The target is a DUF4878 domain-containing protein from an Actinomycetes bacterium.

Target sequence, possibly a single domain: MRRLTAILATVTVALSGCGRSAEDEVASTMHGYLDAFVSGDGAKACSLMASATRRAFVARIRSTMGTSDCGIALDRIHNQAGPRVLAALRKVKVTDVKIQGDHATAVLATAARSTFTDLQKEHGHWRIAAAPGAQ

Starting nanobody, numbered sequentially along the chain: QVQLVETGGGSVQAGDSLTLSCAASERISLLILLGWYRQVPGKEREPVAALIGNDSSPNYADSVEGRFTISRDNAKNTMYLRMSSLKPEDTAVYYCAALRLEEFGYLKDYWGQGTQVTVSS

Predicted starting complex, target first:
Amino acid sequence: MRRLTAILATVTVALSGCGRSAEDEVASTMHGYLDAFVSGDGAKACSLMASATRRAFVARIRSTMGTSDCGIALDRIHNQAGPRVLAALRKVKVTDVKIQGDHATAVLATAARSTFTDLQKEHGHWRIAAAPGAQ
Amino acid sequence: QVQLVETGGGSVQAGDSLTLSCAASERISLLILLGWYRQVPGKEREPVAALIGNDSSPNYADSVEGRFTISRDNAKNTMYLRMSSLKPEDTAVYYCAALRLEEFGYLKDYWGQGTQVTVSS
Repeated sequence: MRRLTAILATVTVALSGCGRSAEDEVASTMHGYLDAFVSGDGAKACSLMASATRRAFVARIRSTMGTSDCGIALDRIHNQAGPRVLAALRKVKVTDVKIQGDHATAVLATAARSTFTDLQKEHGHWRIAAAPGAQ
Repeated sequence: QVQLVETGGGSVQAGDSLTLSCAASERISLLILLGWYRQVPGKEREPVAALIGNDSSPNYADSVEGRFTISRDNAKNTMYLRMSSLKPEDTAVYYCAALRLEEFGYLKDYWGQGTQVTVSS
């Protein structure tokens, strides 16, 4: 005679990946921008800039770089940066993400230095507000 | 910090030539953009000429193309603006400027203090 003991299946534990928290989304956006720039994908990097930040960047580079295309400008900046600068950008870490509504701040850090950066949420997506030309 | 110092400004007659120099405190071969800008009092500063990276294809404002030549000497850390066929309309304070890719991927402008160019008719 077989005896069956019913065991209560009380909990299914699902571990969330990094992409579930709002802080992880902000950090992923910042890394996505840096990775796109470092790999020479200026079009991708531009797509991650906030609209106002992208417009300000284009206005700044239009008369000085012979183009009004944000992606072409970032590709040219990438080509001039050189391998040592690009390698340094690959080492940047994103920490201390703080979100308040549609605005976020984060710390960009290397072994030697750190700085604050800003992101803005646009149409449900985080975007870089302190990218090249934002200053 | 990049320091930029202009020299070579002065007063000349229409049709004359003048060469401006811009000395930099760091190697100019490492700068993304080198340029000359000018400002007439009461007006916005406007671009005149620019070099992008180490590319030999400079950009000029329409009003100076064919008359002005931007150049660089990396060994001397110096940029030049050779101005020929000067017109009274070229009278302005001339600024050199550099665009540097900073740590963390930001672009930052550096400006000189400016040098006066005056062209009399």

All structures and binding effects below are computed predictions that only experiments could confirm.

## Round 1: I52F/F104W

The nanobody's I52, in CDR2, rests on target M65, while F104, in CDR3, lies against target V92, L108 to T110 and R113 to T115. Enlarging both is predicted to be advantageous, and the variant becomes the template.

F52 keeps M65 and also reaches the target's helical R76, I77 and Q80, whereas W104 loses V92, A109 and T110. The broader coverage at 52 may explain the gain, though neither swap is tested alone.

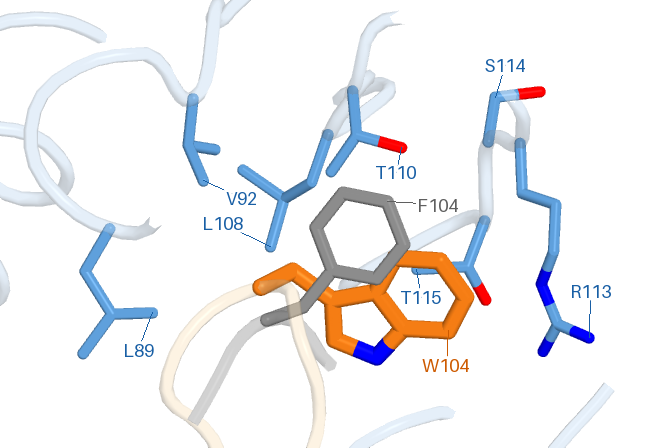
F104W beside target L108, R113 and T115, with the old side chain gray, the new one orange and target residues blue. Each close-up shows one of several predicted models, with close polar atoms joined by dashes; the text follows the consensus of the predictions, so the two can differ.

## Round 2: L101F/W104F

In the template's CDR3, L101 touches only target F37, and W104 meets target L108 and R113 to T115. Predicted affinity rises with phenylalanine at both positions, making this the new template.

F101 spans target F37, I77, A81 and V85, a hydrophobic patch suited to an aromatic ring, and F104 recovers its original contacts. The pose shifts, and binder G105 and Y106 gain hydrogen bonds to the backbone of target G133 and A130. Either swap could contribute.

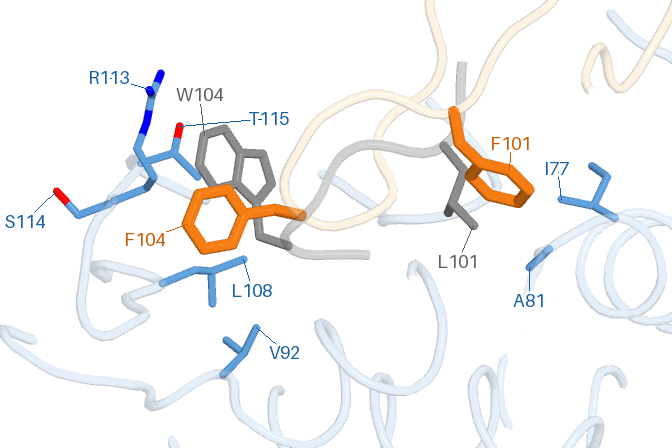
W104F and L101F with target I77, A81, V92, L108 and R113.

## Round 3: E103S/G105Q

Binder E103 forms a salt bridge with target R113, and G105 bonds backbone to backbone with target G133. By the model, the variant is far less likely to bind.

No reliable pose emerges, so any explanation is tentative. Serine cannot supply the negative charge, and glutamine may restrict a loop that relies on glycine's flexibility.

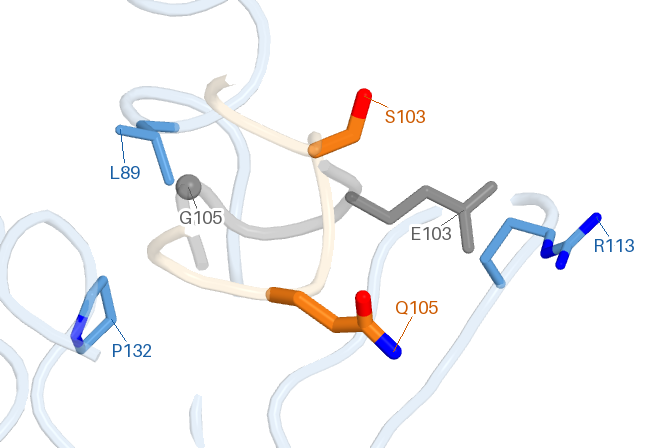
G105Q and E103S laid onto the template's pose, near target L89, R113 and P132.

## Round 4: F52M/Y106L

Binder F52 covers target M65, R76, I77 and Q80. Y106 sits against target L108, A130 to P132 and Q135, hydrogen bonding to T117 and the A130 backbone. Predicted affinity falls sharply.

The pose moves. M52 keeps the same partners, but L106 retains only L108 and A130 and has no hydroxyl for hydrogen bonding, making it the likelier cause.

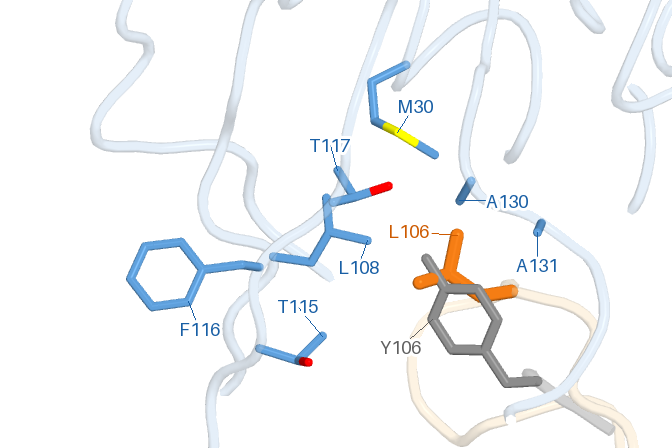
Y106L among target L108, T117, A130 and A131.

## Round 5: F101Y/Y106R

These swaps replace the binder's ring on the target F37 patch and its tyrosine between target T117 and A130. Together they are predicted to be very damaging.

Y101 keeps its neighbors and adds hydrogen bonds to the backbone of target I77 and A81. R106 bonds to target T115 and the F116 backbone but loses the tyrosine's packing. New hydrogen bonds apparently do not make up for that loss, although a hydroxyl at 101 may carry its own cost.

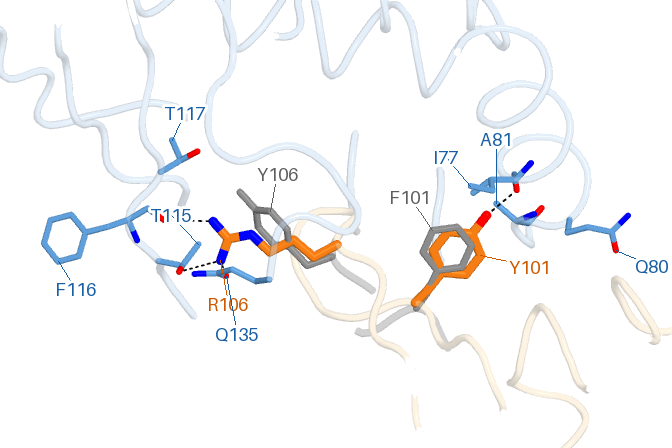
Y106R and F101Y with target I77, A81, T115, F116 and T117.

## Round 6: I32F/P58A

The nanobody's I32, in CDR1, leans on target Q80, while P58, in CDR2, has no lasting target contact. The model makes binding much less likely.

F32 adds target A81 and A58 stays out of contact, but binder F52 loses target I77 and G105 loses its backbone bond. The larger ring may disturb its neighbors, or removing proline may loosen CDR2.

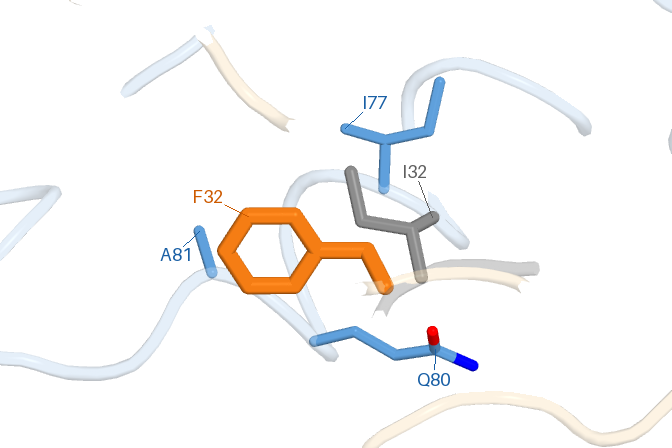
I32F next to target I77, Q80 and A81.

## Round 7: I32L/L107K

Binder I32 again starts on target Q80. L107 runs along target G133 to Q135, with a backbone hydrogen bond to Q135. The pair brings a steep drop in predicted affinity.

L32 adds target I77, and K107 preserves the Q135 bond. However, the lysine sits near the target's positively charged R60, so repulsion is a plausible cause.

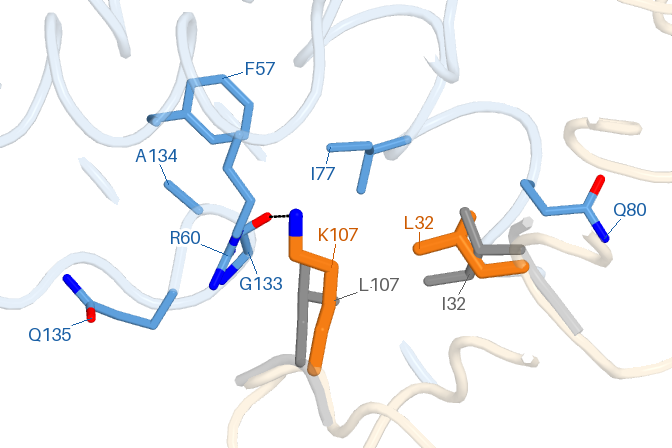
L107K and I32L with target R60, I77, Q80 and G133 to Q135.

## Round 8: G105A/Y106V

These adjacent binder residues hold the target's G133 backbone and the surface around T117 and A130, respectively. Replacing them is predicted to do severe damage.

In a shifted pose, A105 meets target L89 and bonds through its backbone to target Y33. V106 only grazes target L108, T117 and A130. Valine seems too short for this site, and the added methyl at 105 may redirect the loop.

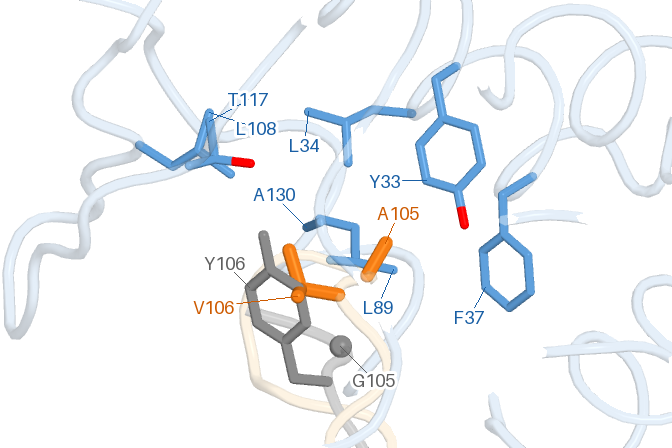
Y106V and G105A with target Y33, L89, L108, T117 and A130.

## Round 9: S57D/F101L

Binder S57 has no stable partner on the target, whereas F101 contacts target F37, I77, A81 and V85. This variant is much less likely to bind, by the model.

D57 also makes no lasting contact, and L101 gives up I77 and A81. This agrees with round 2 in suggesting that leucine underfills the patch, though the added charge could matter too.

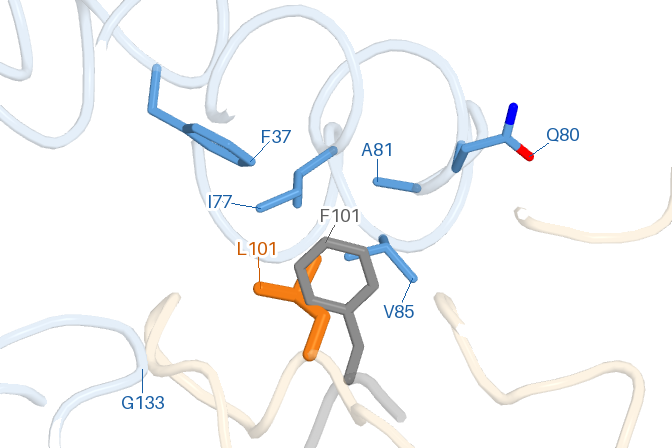
F101L beside target F37, I77, A81 and V85.

## Round 10: L33V/F101H

The nanobody's L33, in CDR1, touches target T64, and F101 occupies the hydrophobic patch around target F37. Predicted affinity falls a long way.

V33 still reaches T64, but H101 holds only target A81. Histidine's smaller, more polar ring is probably a poor match for these nonpolar neighbors.

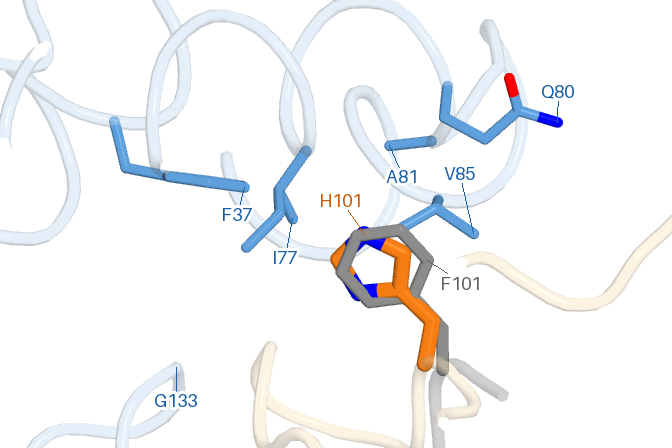
F101H facing target F37, I77, A81 and V85.

## Round 11: F104Y/Y106R

Binder F104 lies across the target surface from V92 to T115, and Y106 bridges target T117 and A130. The combination is predicted to be highly damaging.

The model finds no dependable pose, leaving no contacts to interpret. Y106R also features in the decline of round 5, so the hydroxyl added at 104 cannot be singled out.

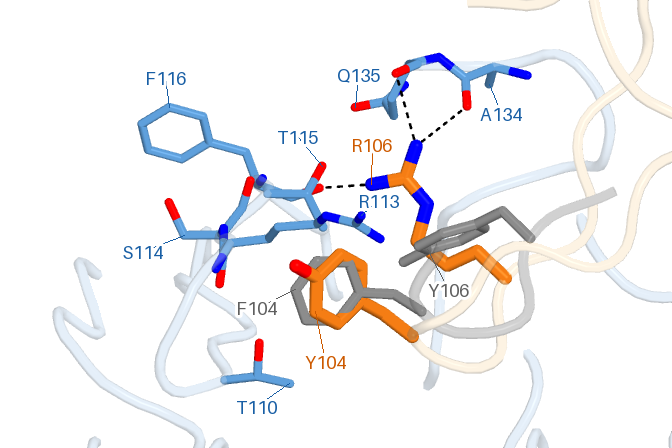
F104Y and Y106R with target T110, R113 to F116 and Q135.

## Round 12: F52Y/L107I

Binder F52 spans target M65 and the helix bearing I77, while L107 follows target G133 to Q135. Modelled affinity drops steeply.

Y52 hydrogen bonds to target R76 and the M65 backbone but stops packing against I77 and Q80. I107 meets target I77 and G133 and loses the Q135 backbone bond. Both swaps are chemically modest, yet each sacrifices contacts that may be important.

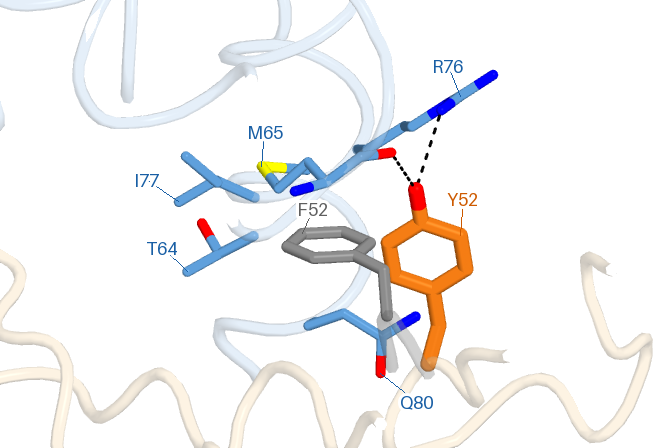
F52Y among target T64, M65, R76, I77 and Q80.

## Round 13: F101N/Y106R

Two aromatic binder residues change, one from the target F37 patch and one from beside target T117 and A130. Binding becomes far less likely in the model.

N101 merely brushes target I77 and A81, and R106 makes only a hydrogen bond to the target F116 backbone. Losing nonpolar packing at both sites probably explains the decline.

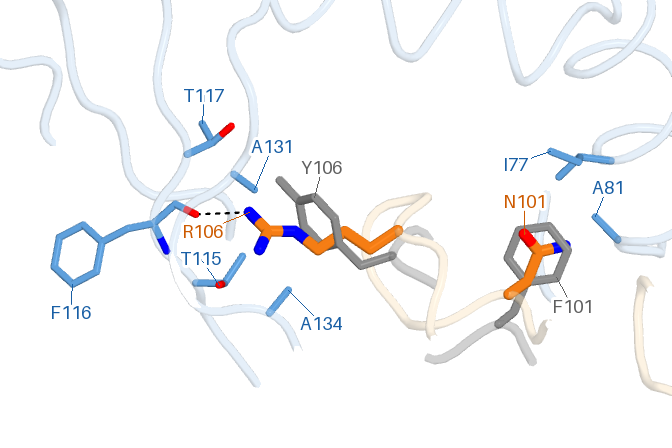
Y106R and F101N with target I77, A81, F116 and T117.

## Round 14: N54H/F104L

Binder N54, in CDR2, has only slight contact with target Q80, while F104 is surrounded by target residues including V92, L108 and T115. Predicted affinity is much lower.

No trustworthy pose is obtained. Leucine may be unable to cover the surface that the flat ring does, but an effect of H54 cannot be excluded.

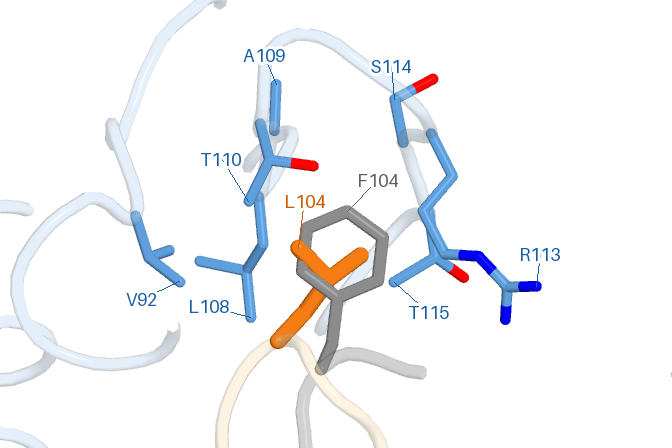
F104L with target V92, L108 to T110 and R113 to T115.

## Round 15: G105R/L107A

Binder G105 and L107 make backbone hydrogen bonds to target G133 and Q135, respectively. Swapping both is predicted to be strongly damaging.

The pose changes, and R105 reaches target L108, F116 and T117, taking over some of Y106's partners. A107 touches only target I77. Both original backbone bonds disappear, along with several contacts to target S63 and T64, suggesting that the rearrangement costs more than the arginine gains.

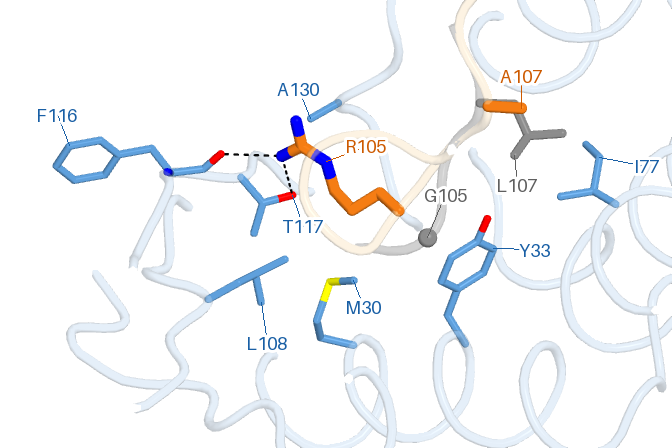
G105R and L107A with target Y33, I77, L108, F116 and T117, the template laid onto the new pose.

## Round 16: L33A/E103D

Binder L33 rests on target T64, and E103 pairs with target R113. Shortening both is predicted to be advantageous, and this variant takes over as the template.

A33 hardly reaches T64, while D103 keeps the salt bridge. The contacts do not explain the gain. Aspartate might hold the charge in place with less flexibility, but the two swaps cannot be separated.

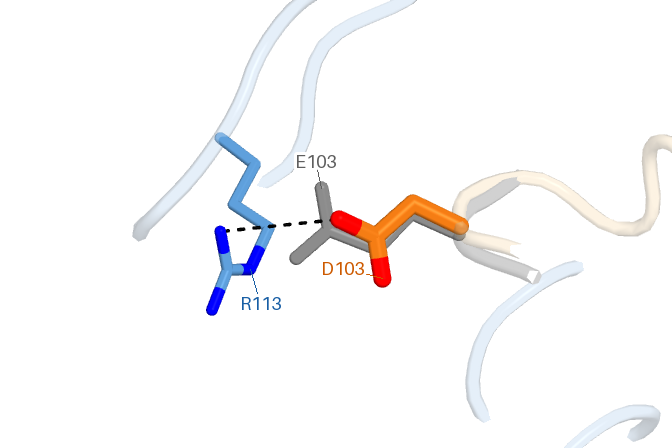
E103D beside target R113.

## Round 17: L99E/F104Y

The nanobody's L99, in CDR3, skims target R60, and F104 fills its site by target V92 and L108. Against the new template, predicted affinity falls sharply.

E99 gains a salt bridge with R60. Y104 hydrogen bonds to the backbone of target R113 and S114 but loses V92, L108 and A109, while binder G105 and Y106 lose their hydrogen bonds. The hydroxyl may pull the ring from its hydrophobic seat, though E99 could also disturb the loop.

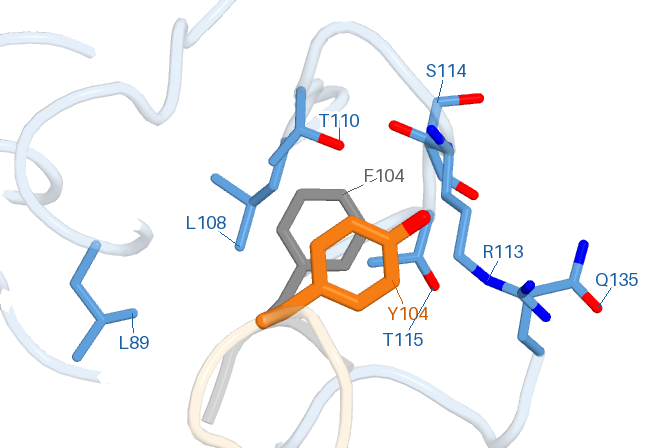
F104Y with target L108, T110 and R113 to T115.

## Round 18: N59S/Y106S

Binder N59, in CDR2, hydrogen bonds to the target T64 backbone, and Y106 does so to target T117 and A130. By the model, the double serine variant is far less likely to bind.

S59 only grazes target S63 and T64, and S106 scarcely meets target P132. Binder G105 and L107 also lose their hold on target G133. Serine offers a hydroxyl but apparently lacks the reach needed at either site.

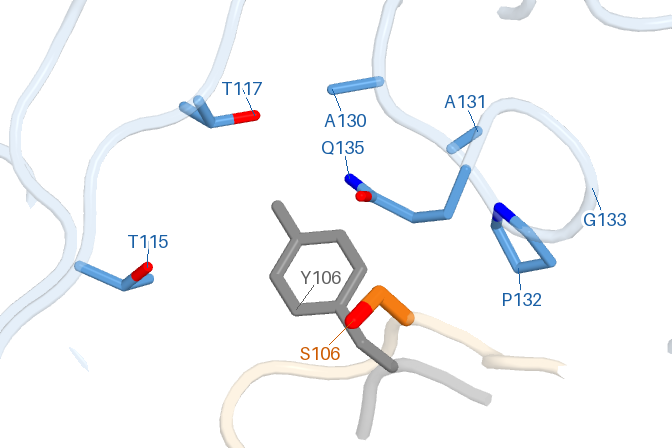
Y106S with target T117, A130 to G133 and Q135.

## What the predictions favor

The best design is the template from round 16, carrying L33A/I52F/L101F/E103D. Its predicted binding is far better than that of the starting nanobody, and its interface is modelled with confidence.

Final sequence: QVQLVETGGGSVQAGDSLTLSCAASERISLLIALGWYRQVPGKEREPVAALFGNDSSPNYADSVEGRFTISRDNAKNTMYLRMSSLKPEDTAVYYCAALRFEDFGYLKDYWGQGTQVTVSS

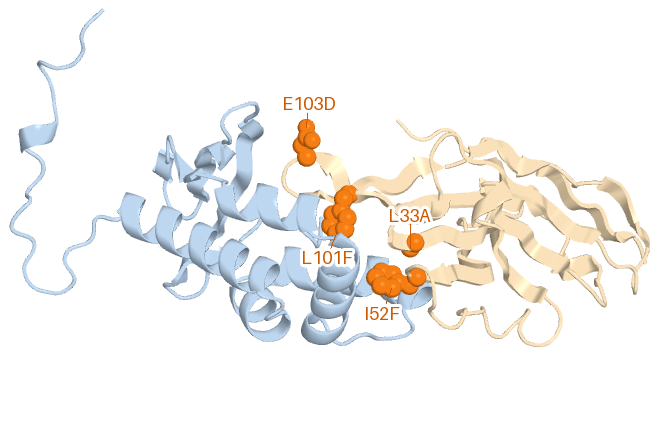
The final complex, with the target pale blue, the nanobody pale orange and side chains that differ from the start as orange spheres.

The predictions favor four aromatic anchors on the binder. F52 covers target T64, M65, R76, I77 and Q80, and F101 fills the hydrophobic patch at target F37, I77 and A81. F104 lies across target V92, L108 to T110 and R113 to T115. Y106 combines packing around target A130 to P132 with hydrogen bonds to T117 and the A130 backbone, and every variant replacing it fares much worse in the model.

Around these, the model prefers acidic binder residues facing the target's arginines, with D103 at R113 and D109 at R60. Glycine at 105 and leucine at 107 support backbone pairing with target G133 and Q135. Binder N59 bonds to the target T64 backbone, P47 and A50 rest on target S63 and T64, and position 33 can be small.

The predictions argue against shrinking the aromatic anchors, trading their packing for extra hydrogen bonds, adding a side chain at binder position 105, or placing positive charge near target R60. Because all swaps come in pairs, these preferences are inferences, firmest where several rounds agree.